Scientist: The target is small ribosomal subunit protein uS9: MAKDDRFIATGKRKRSVARVIILPGDGQISINDREIEEYFPRARHRTVVNSPLVATGYESNVNIKIRVHGGGISGQAGAVRHGIARALTEVDPELRPELKRRGFLTRDARAKERRKAGLKKARKRPQFSKR

The starting binder is a nanobody: QVQLVESGGGMVQPGGSLRLSCAASGFSFSFKDMSWVRRAPGKGPEWVSYIRNDGSEKIYADSVKGRFTISRDNAKNTLYLQMNSLKPEDTALYYCARNRGFSRTEFDYWGQGTQVTVSS

This is the structural model for those sequences.
Amino acid sequence: MAKDDRFIATGKRKRSVARVIILPGDGQISINDREIEEYFPRARHRTVVNSPLVATGYESNVNIKIRVHGGGISGQAGAVRHGIARALTEVDPELRPELKRRGFLTRDARAKERRKAGLKKARKRPQFSKR
Amino acid sequence: QVQLVESGGGMVQPGGSLRLSCAASGFSFSFKDMSWVRRAPGKGPEWVSYIRNDGSEKIYADSVKGRFTISRDNAKNTLYLQMNSLKPEDTALYYCARNRGFSRTEFDYWGQGTQVTVSS
């Protein structure tokens, strides 16, 4: 492996943060020094983690090392997905339109949840107060 | 900027050998599967061979199997095609191609090609 053949990105979901390192390889994924099946025993979480790789066809051409912390297991799977998607755009910028179309580049599935910043607006000043 | 530059073509007698090279730059070569594609006079492109990004899998068209060997050197960002037992029907412009994702049949960048001519 040539030097500098790695790409690094951070993914986030709720309180979860994932640091993702992508290298050339044969499809191995390590999460906090564990295999993906050990760290995410539920298939639904493994599907979330693999989805950017499947969508772009990189599932067998890269190895991925992940450090993830914070939040719950579902949030961590989302943070990992977000980090993998961001790292893939560094590996091959031509992947960005597909990753963006699938929503993998936004860290929050409720991407519309953010309020309008600024005074004018939170356009609905309504009920933020009681939350 | 992605660049693929082929070299090593030439004229050779039937039964002869040539080694093609492709210098890659402007992208992370070790992340991409690569292929050789050729275009004979008056014909459309024909896929010749494929190599996985780490070199662990190599696939050949039936017409060249046993005679051609694809290889890569990721430290030198170079793709190779060793062609032995050349036949007149191997005469073509040979292109180094970068595969798109996992597809063995879709390519997103090609070089300018290097001409291989086998005397008939």
């Amino acid at each position: 492996m040539a030097k500098d053949d790695r790409f690094i990105a951070t993914g986030k979901r709720k309180r979860s943060v994932a640091r993702v390192i992508i290298l050339p390889g044969d499809g191995q994924i390590s999460i906090n020094d564990r295999e993906i099946e050990e760290y995410f025993p539920r298939a639904r979480h493994r599907t979330v983690v693999n989805s950017p790789l499947v969508a772009t066809g990189y599932e067998s051409n890269v190895n991925i090392k992940i450090r993830v912390h914070g939040g719950g297991i579902s949030g961590q799977a989302g943070a990992v997905r977000h980090g993998i998607a961001r790292a893939l755009t560094e590996v091959d910028p031509e992947l960005r339109p597909e990753l963006k179309r699938r929503g993998f580049l936004t860290r929050d599935a409720r991407a519309k949840e953010r309020r309008k910043a600024g005074l004018k607006k939170a356009r609905k000043r309504p009920q933020f107060s009681k939350r | 900027q992605v660049q693929l530059v082929e070299s090593g073509g030439g004229m050779v007698q039937p039964g002869g050998s040539l080694r093609l090279s492709c210098a890659a730059s402007g992208f992370s070569f070790s992340f991409k599967d690569m292929s050789w594609v050729r275009r004979a006079p008056g014909k459309g492109p024909e896929w010749v061979s494929y190599i996985r990004n780490d070199g662990s899998e190599k696939i050949y068209a039936d017409s060249v199997k046993g005679r051609f060997t694809i290889s890569r050197d990721n430290a030198k960002n170079t793709l190779y095609l060793q062609m032995n037992s050349l036949k007149p029907e191997d005469t073509a412009l040979y292109y180094c191609a970068r595969n798109r994702g996992f597809s063995r049949t879709e390519f997103d960048y090609w070089g300018q090609g290097t001409q291989v001519t086998v005397s008939s």

Where do they meet?

Colleague: On a target patch where hydrophobic F7, I22, L23, P24, V62 and V91 are accompanied by acidic D5, D26, D92 and E94 and a loop bearing Y58, S60 and N61. Numbering is sequential along each chain, not an antibody scheme. All structures and outcomes here are computed predictions, without experimental confirmation.

Scientist: Binder N53, in CDR2, rests against target N61 and hydrogen-bonds to its side chain and backbone. What does N53F do?

Colleague: Predicted binding is weaker, so N53 stays. The mutant cannot be placed reliably, but phenylalanine's inability to form those bonds is a likely cause.

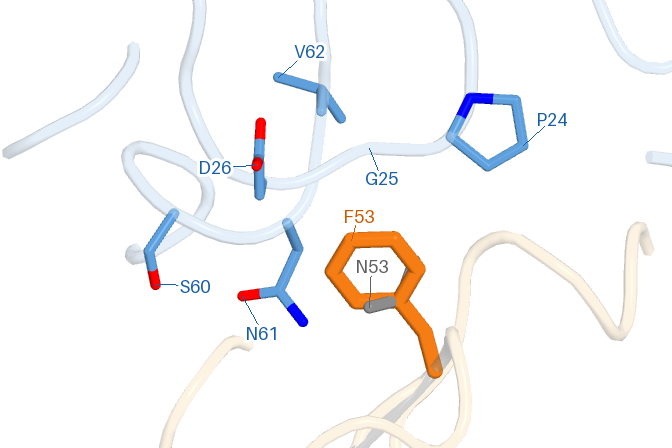
N53F overlaid on the earlier pose, with the old side chain gray, the new one orange and target residues, including N61, blue. Throughout, dashed lines are the polar contacts of just the one model drawn; the description keeps to bonds found in a majority of the models.

Scientist: In CDR1, S30 hydrogen-bonds to target D5 and touches P24. What about S30Y?

Colleague: Predicted binding is reduced, and serine stays. The pose is uncertain; tyrosine may be too bulky here.

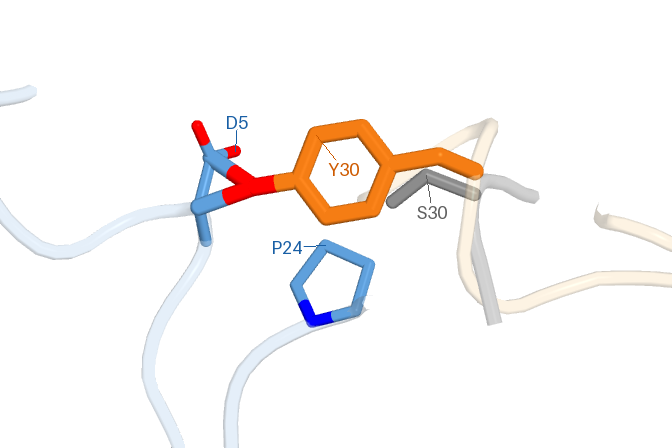
S30Y beside target D5 and P24.

Scientist: F102, in CDR3, lies against target G57. How does F102S fare?

Colleague: The modelled interface improves, making this the best design so far. Serine keeps that contact and hydrogen-bonds to the G57 backbone through both its side chain and its backbone. A smaller residue probably lets the loops approach.

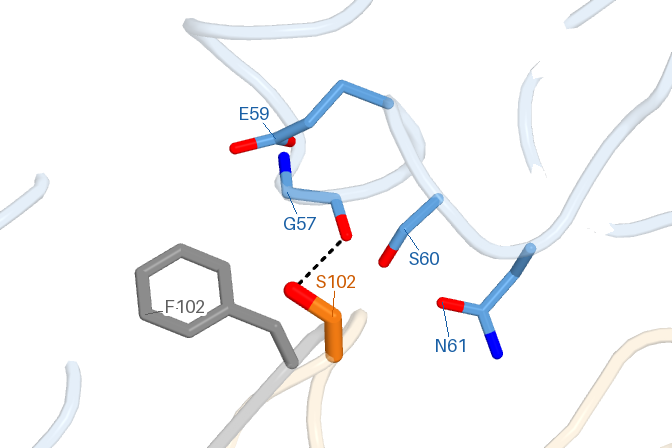
F102S near target G57 and S60, with the old binder overlaid on the new pose.

Scientist: And E106T? That CDR3 glutamate only grazes target K124 and Q127.

Colleague: Predicted binding is essentially unchanged, so E106 stays. The pose shifts and threonine finds no lasting contact, suggesting a peripheral position.

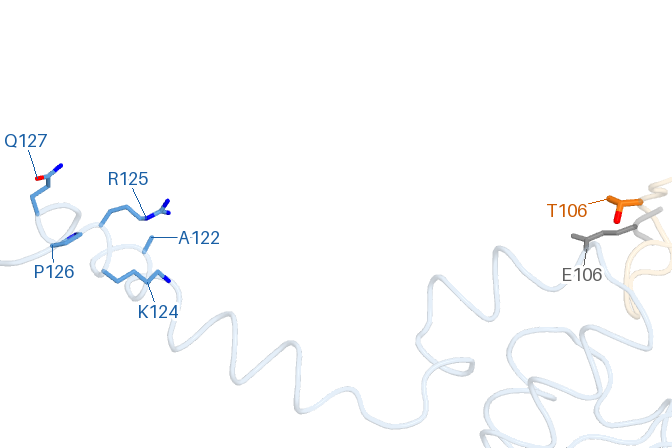
E106T with target K124 and Q127.

Scientist: D33, in CDR1, hydrogen-bonds to target N61. What happens with D33N?

Colleague: Predicted binding is much stronger, and the edit is kept. The N61 bond persists as the pose shifts: binder F31 reaches target Y58, binder D108 moves away from target D92, and binder S102 loses its side-chain bond. Removing a negative charge near an acidic surface plausibly helps, though the contacts alone don't explain so large a gain.

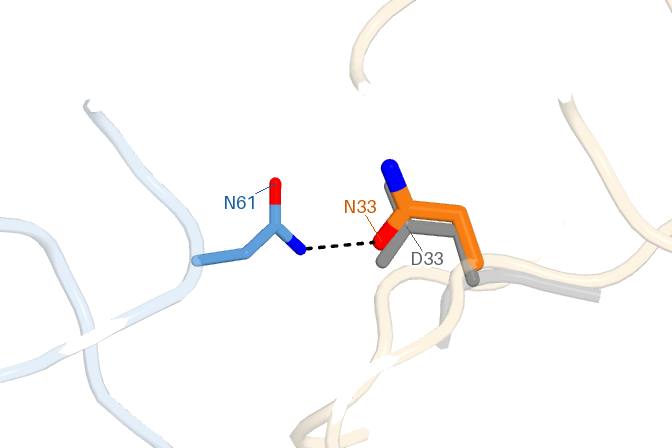
D33N beside target N61.

Scientist: What if S30G removes the binder side chain that meets target D5 and P24?

Colleague: It is predicted to be neutral, so S30 remains. Glycine only brushes those residues. Binder F31 trades its contact with target Y58 for a backbone bond to N61, binder S102 settles against target G57, and binder R52 loses a bond to target G25. Serine's hydrogen bond appears dispensable.

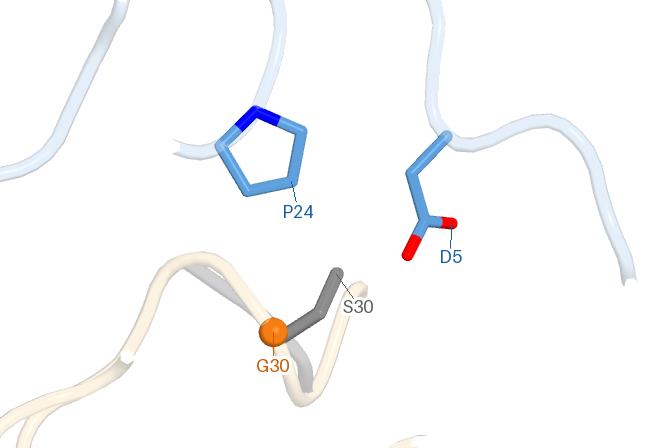
S30G with target D5 and P24.

Scientist: R52, in CDR2, hydrogen-bonds to the target backbone at G25 and S60. What does R52Y do?

Colleague: The modelled interface deteriorates sharply, so arginine stays. Tyrosine keeps only the S60 bond. Arginine's reach and multiple donors probably let it bridge both loops, and its charge may suit nearby target D26.

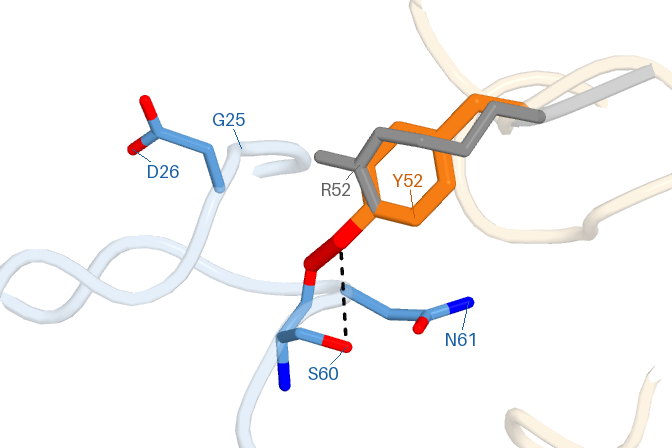
R52Y with target G25, D26 and S60.

Scientist: S28, in CDR1, leans on target F7. What about S28G?

Colleague: Predicted binding is about the same, and S28 is retained. In a shifted pose, glycine bonds backbone to backbone with target V91. Other contacts rearrange, with binder F31 gaining a bond to target N61 and binder Y109 leaving target E94. Gains and losses may cancel.

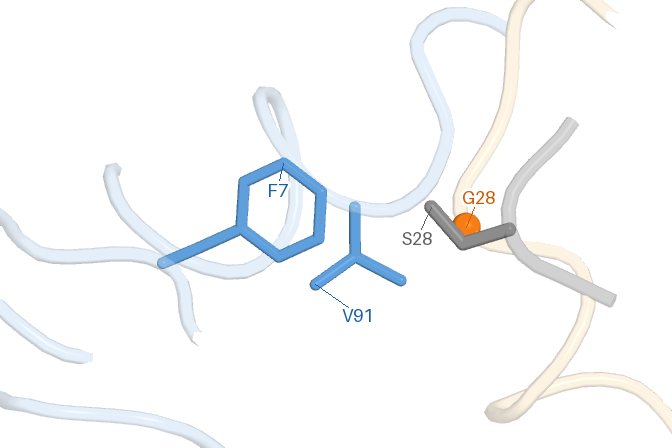
S28G with target F7 and V91.

Scientist: F31, in CDR1, nestles among target D5, F7, I22, L23, P24, Y58, V62 and V91. How does F31H fare?

Colleague: It is predicted to be strongly deleterious, so F31 stays. No reliable pose emerges; histidine is presumably too polar for this largely hydrophobic pocket.

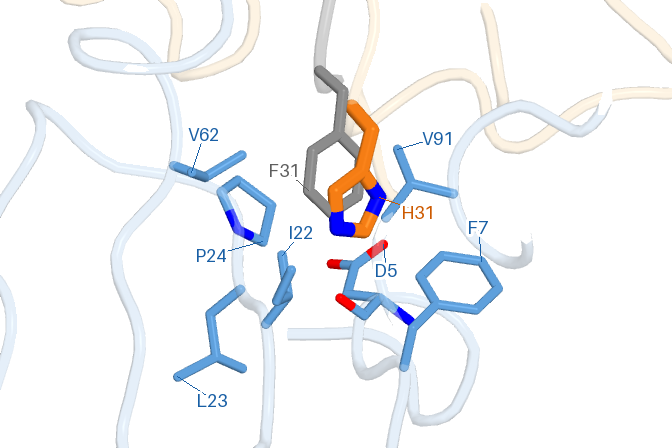
F31H among target F7, I22, L23, P24, V62 and V91.

Scientist: Binder S102 now bonds backbone to backbone with target G57. And S102G?

Colleague: It is predicted to boost binding, and this mutant becomes the best design so far. The backbone bond moves to target T56, although binder S30 and F31 lose their respective contacts with target P24 and Y58, and binder D108 again nears target D92. Glycine's small size and flexibility likely help the backbones fit together.

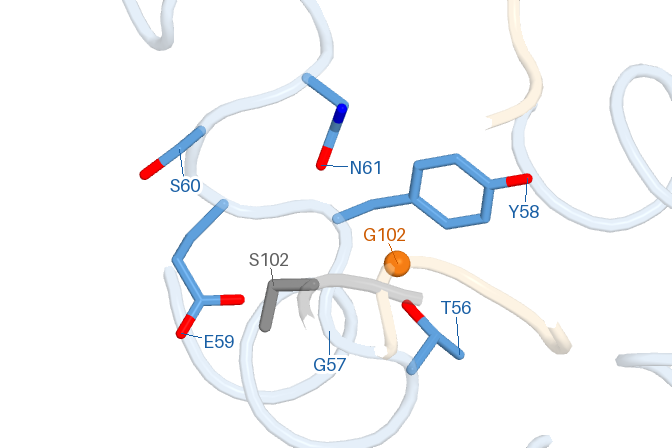
S102G beside target residues T56 to N61.

Scientist: Y109, in CDR3, lies against target E94 and hydrogen-bonds to it. What follows from Y109G?

Colleague: Predicted binding is reduced, so tyrosine stays. Glycine makes no stable contact, the pose shifts, and binder K32 loses its bond to target Y58. The tyrosine may steady this side of the interface.

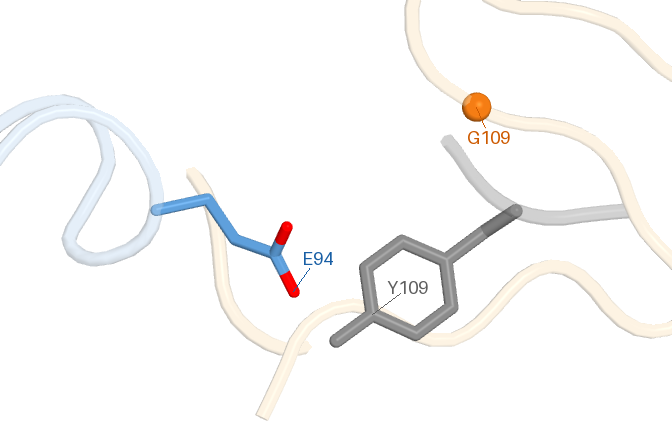
Y109G with target E94.

Scientist: K32, in CDR1, has that Y58 bond and a salt bridge to target D92. What does K32N do?

Colleague: It is predicted to diminish binding, and lysine stays. Asparagine preserves the Y58 bond but loses the salt bridge, while binder G102 loses its bond to target T56. The positive charge probably matters.

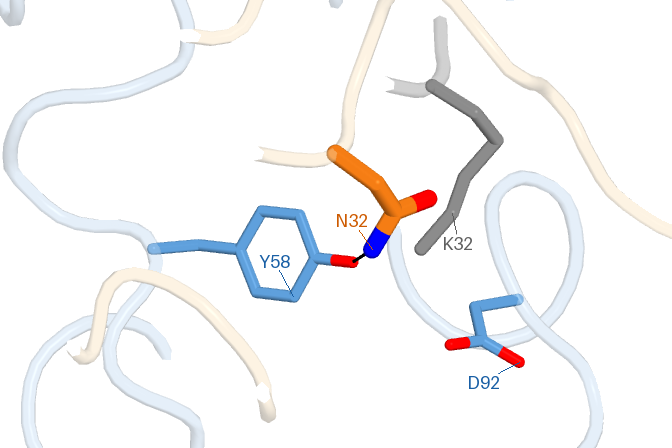
K32N with target Y58 and D92.

Scientist: Back at binder S28, which touches target F7, what about S28D?

Colleague: Predicted binding is much weaker, so serine stays. Aspartate still touches F7 but sits near target D5, which loses its bond to binder S30. Since glycine is tolerated here, charge repulsion is a likelier cause than the loss of serine.

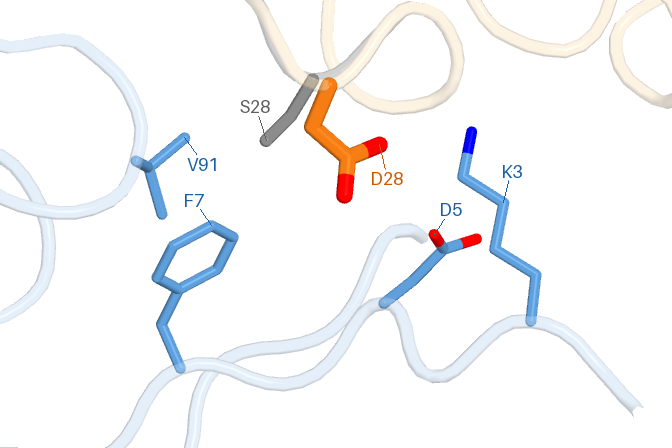
S28D with target K3, D5, F7 and V91.

Scientist: Binder R52 still bridges target G25 and S60. How does R52Y fare with G102 in place?

Colleague: Predicted binding is again greatly reduced, and R52 remains. This time the pose shifts and tyrosine holds no lasting contact, which supports the idea that it cannot replace arginine's bridge.

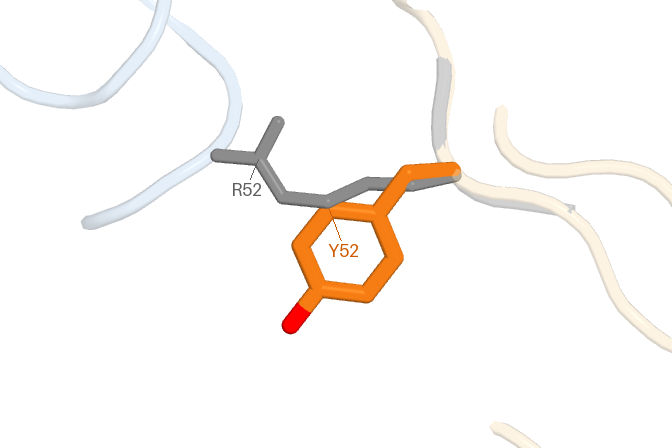
R52Y, with the old binder overlaid on the new pose.

Scientist: Binder G102 has its backbone bond to target T56. What happens with G102T?

Colleague: The modelled interface deteriorates greatly, so glycine stays. Threonine merely skims target G57, S60 and N61. In the shifted pose, binder F31 regains target Y58, but binder R98 loses a salt bridge to target D92. With glycine ahead of serine, and serine ahead of phenylalanine, bulk or branching here probably hinders backbone pairing.

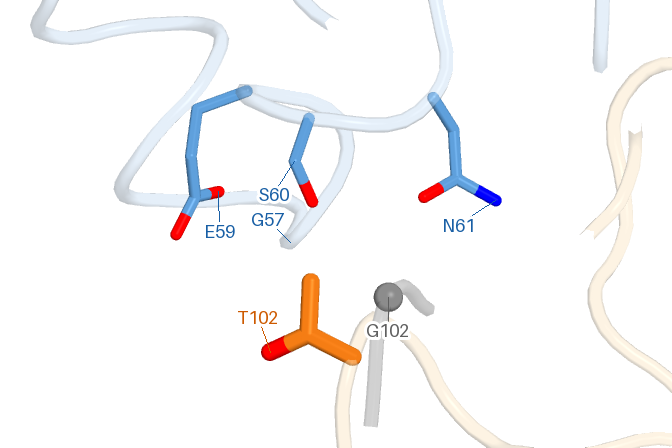
G102T near target G57, S60 and N61, with the old binder overlaid on the new pose.

Scientist: Binder F31 still occupies its pocket, without touching target Y58. What about F31M?

Colleague: Predicted binding is far weaker, and phenylalanine stays. Methionine touches target F7, L23, P24 and V91 but misses D5, I22 and V62, and binder N53 no longer rests on target N61. Taken with histidine, this suggests the pocket needs both hydrophobicity and a broad ring.

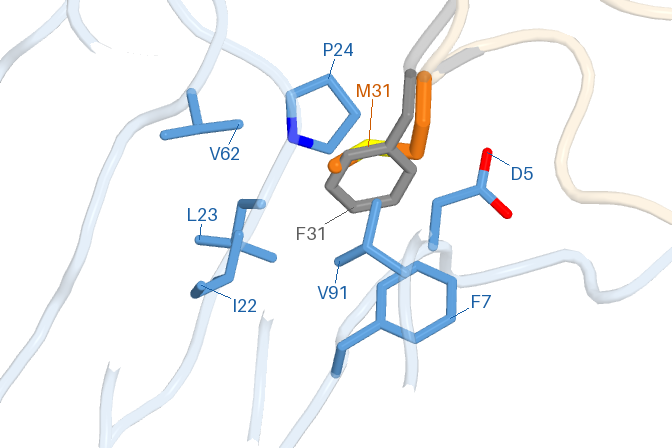
F31M among target F7, I22, L23, P24, V62 and V91.

Scientist: Which design is best overall?

Colleague: The one carrying D33N and F102G, the latter by way of serine. Its predicted binding is much stronger than the starting design's, and its modelled interface is confident. Its sequence is: QVQLVESGGGMVQPGGSLRLSCAASGFSFSFKNMSWVRRAPGKGPEWVSYIRNDGSEKIYADSVKGRFTISRDNAKNTLYLQMNSLKPEDTALYYCARNRGGSRTEFDYWGQGTQVTVSS

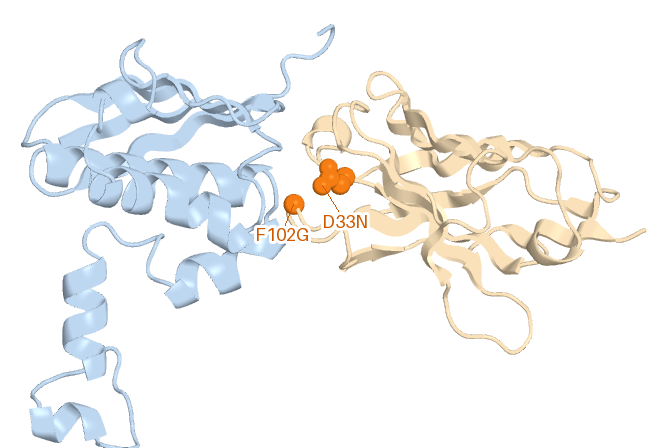
The final complex, with the target pale blue, the binder pale orange and side chains that differ from the start as orange spheres.

Scientist: So what does this target want from a binder?

Colleague: The predictions favor a hydrophobic aromatic ring at binder position 31, supported by polar contacts: K32 pairing with target D92, R52 bridging the target backbone at G25 and S60, neutral N33 and N53 bonding to target N61, and Y109 meeting target E94. At binder position 102, they favor glycine, whose backbone bonds to target T56.

Binder positions 28 and 30 each accept serine or glycine, and 106 tolerates threonine. The predictions disfavor negative charge at 28 or 33, bulk at 30 or 102, and the aromatic replacements tried at 52 and 53. They also disfavor histidine or methionine at 31, losing the charge at 32, and removing the side chain at 109.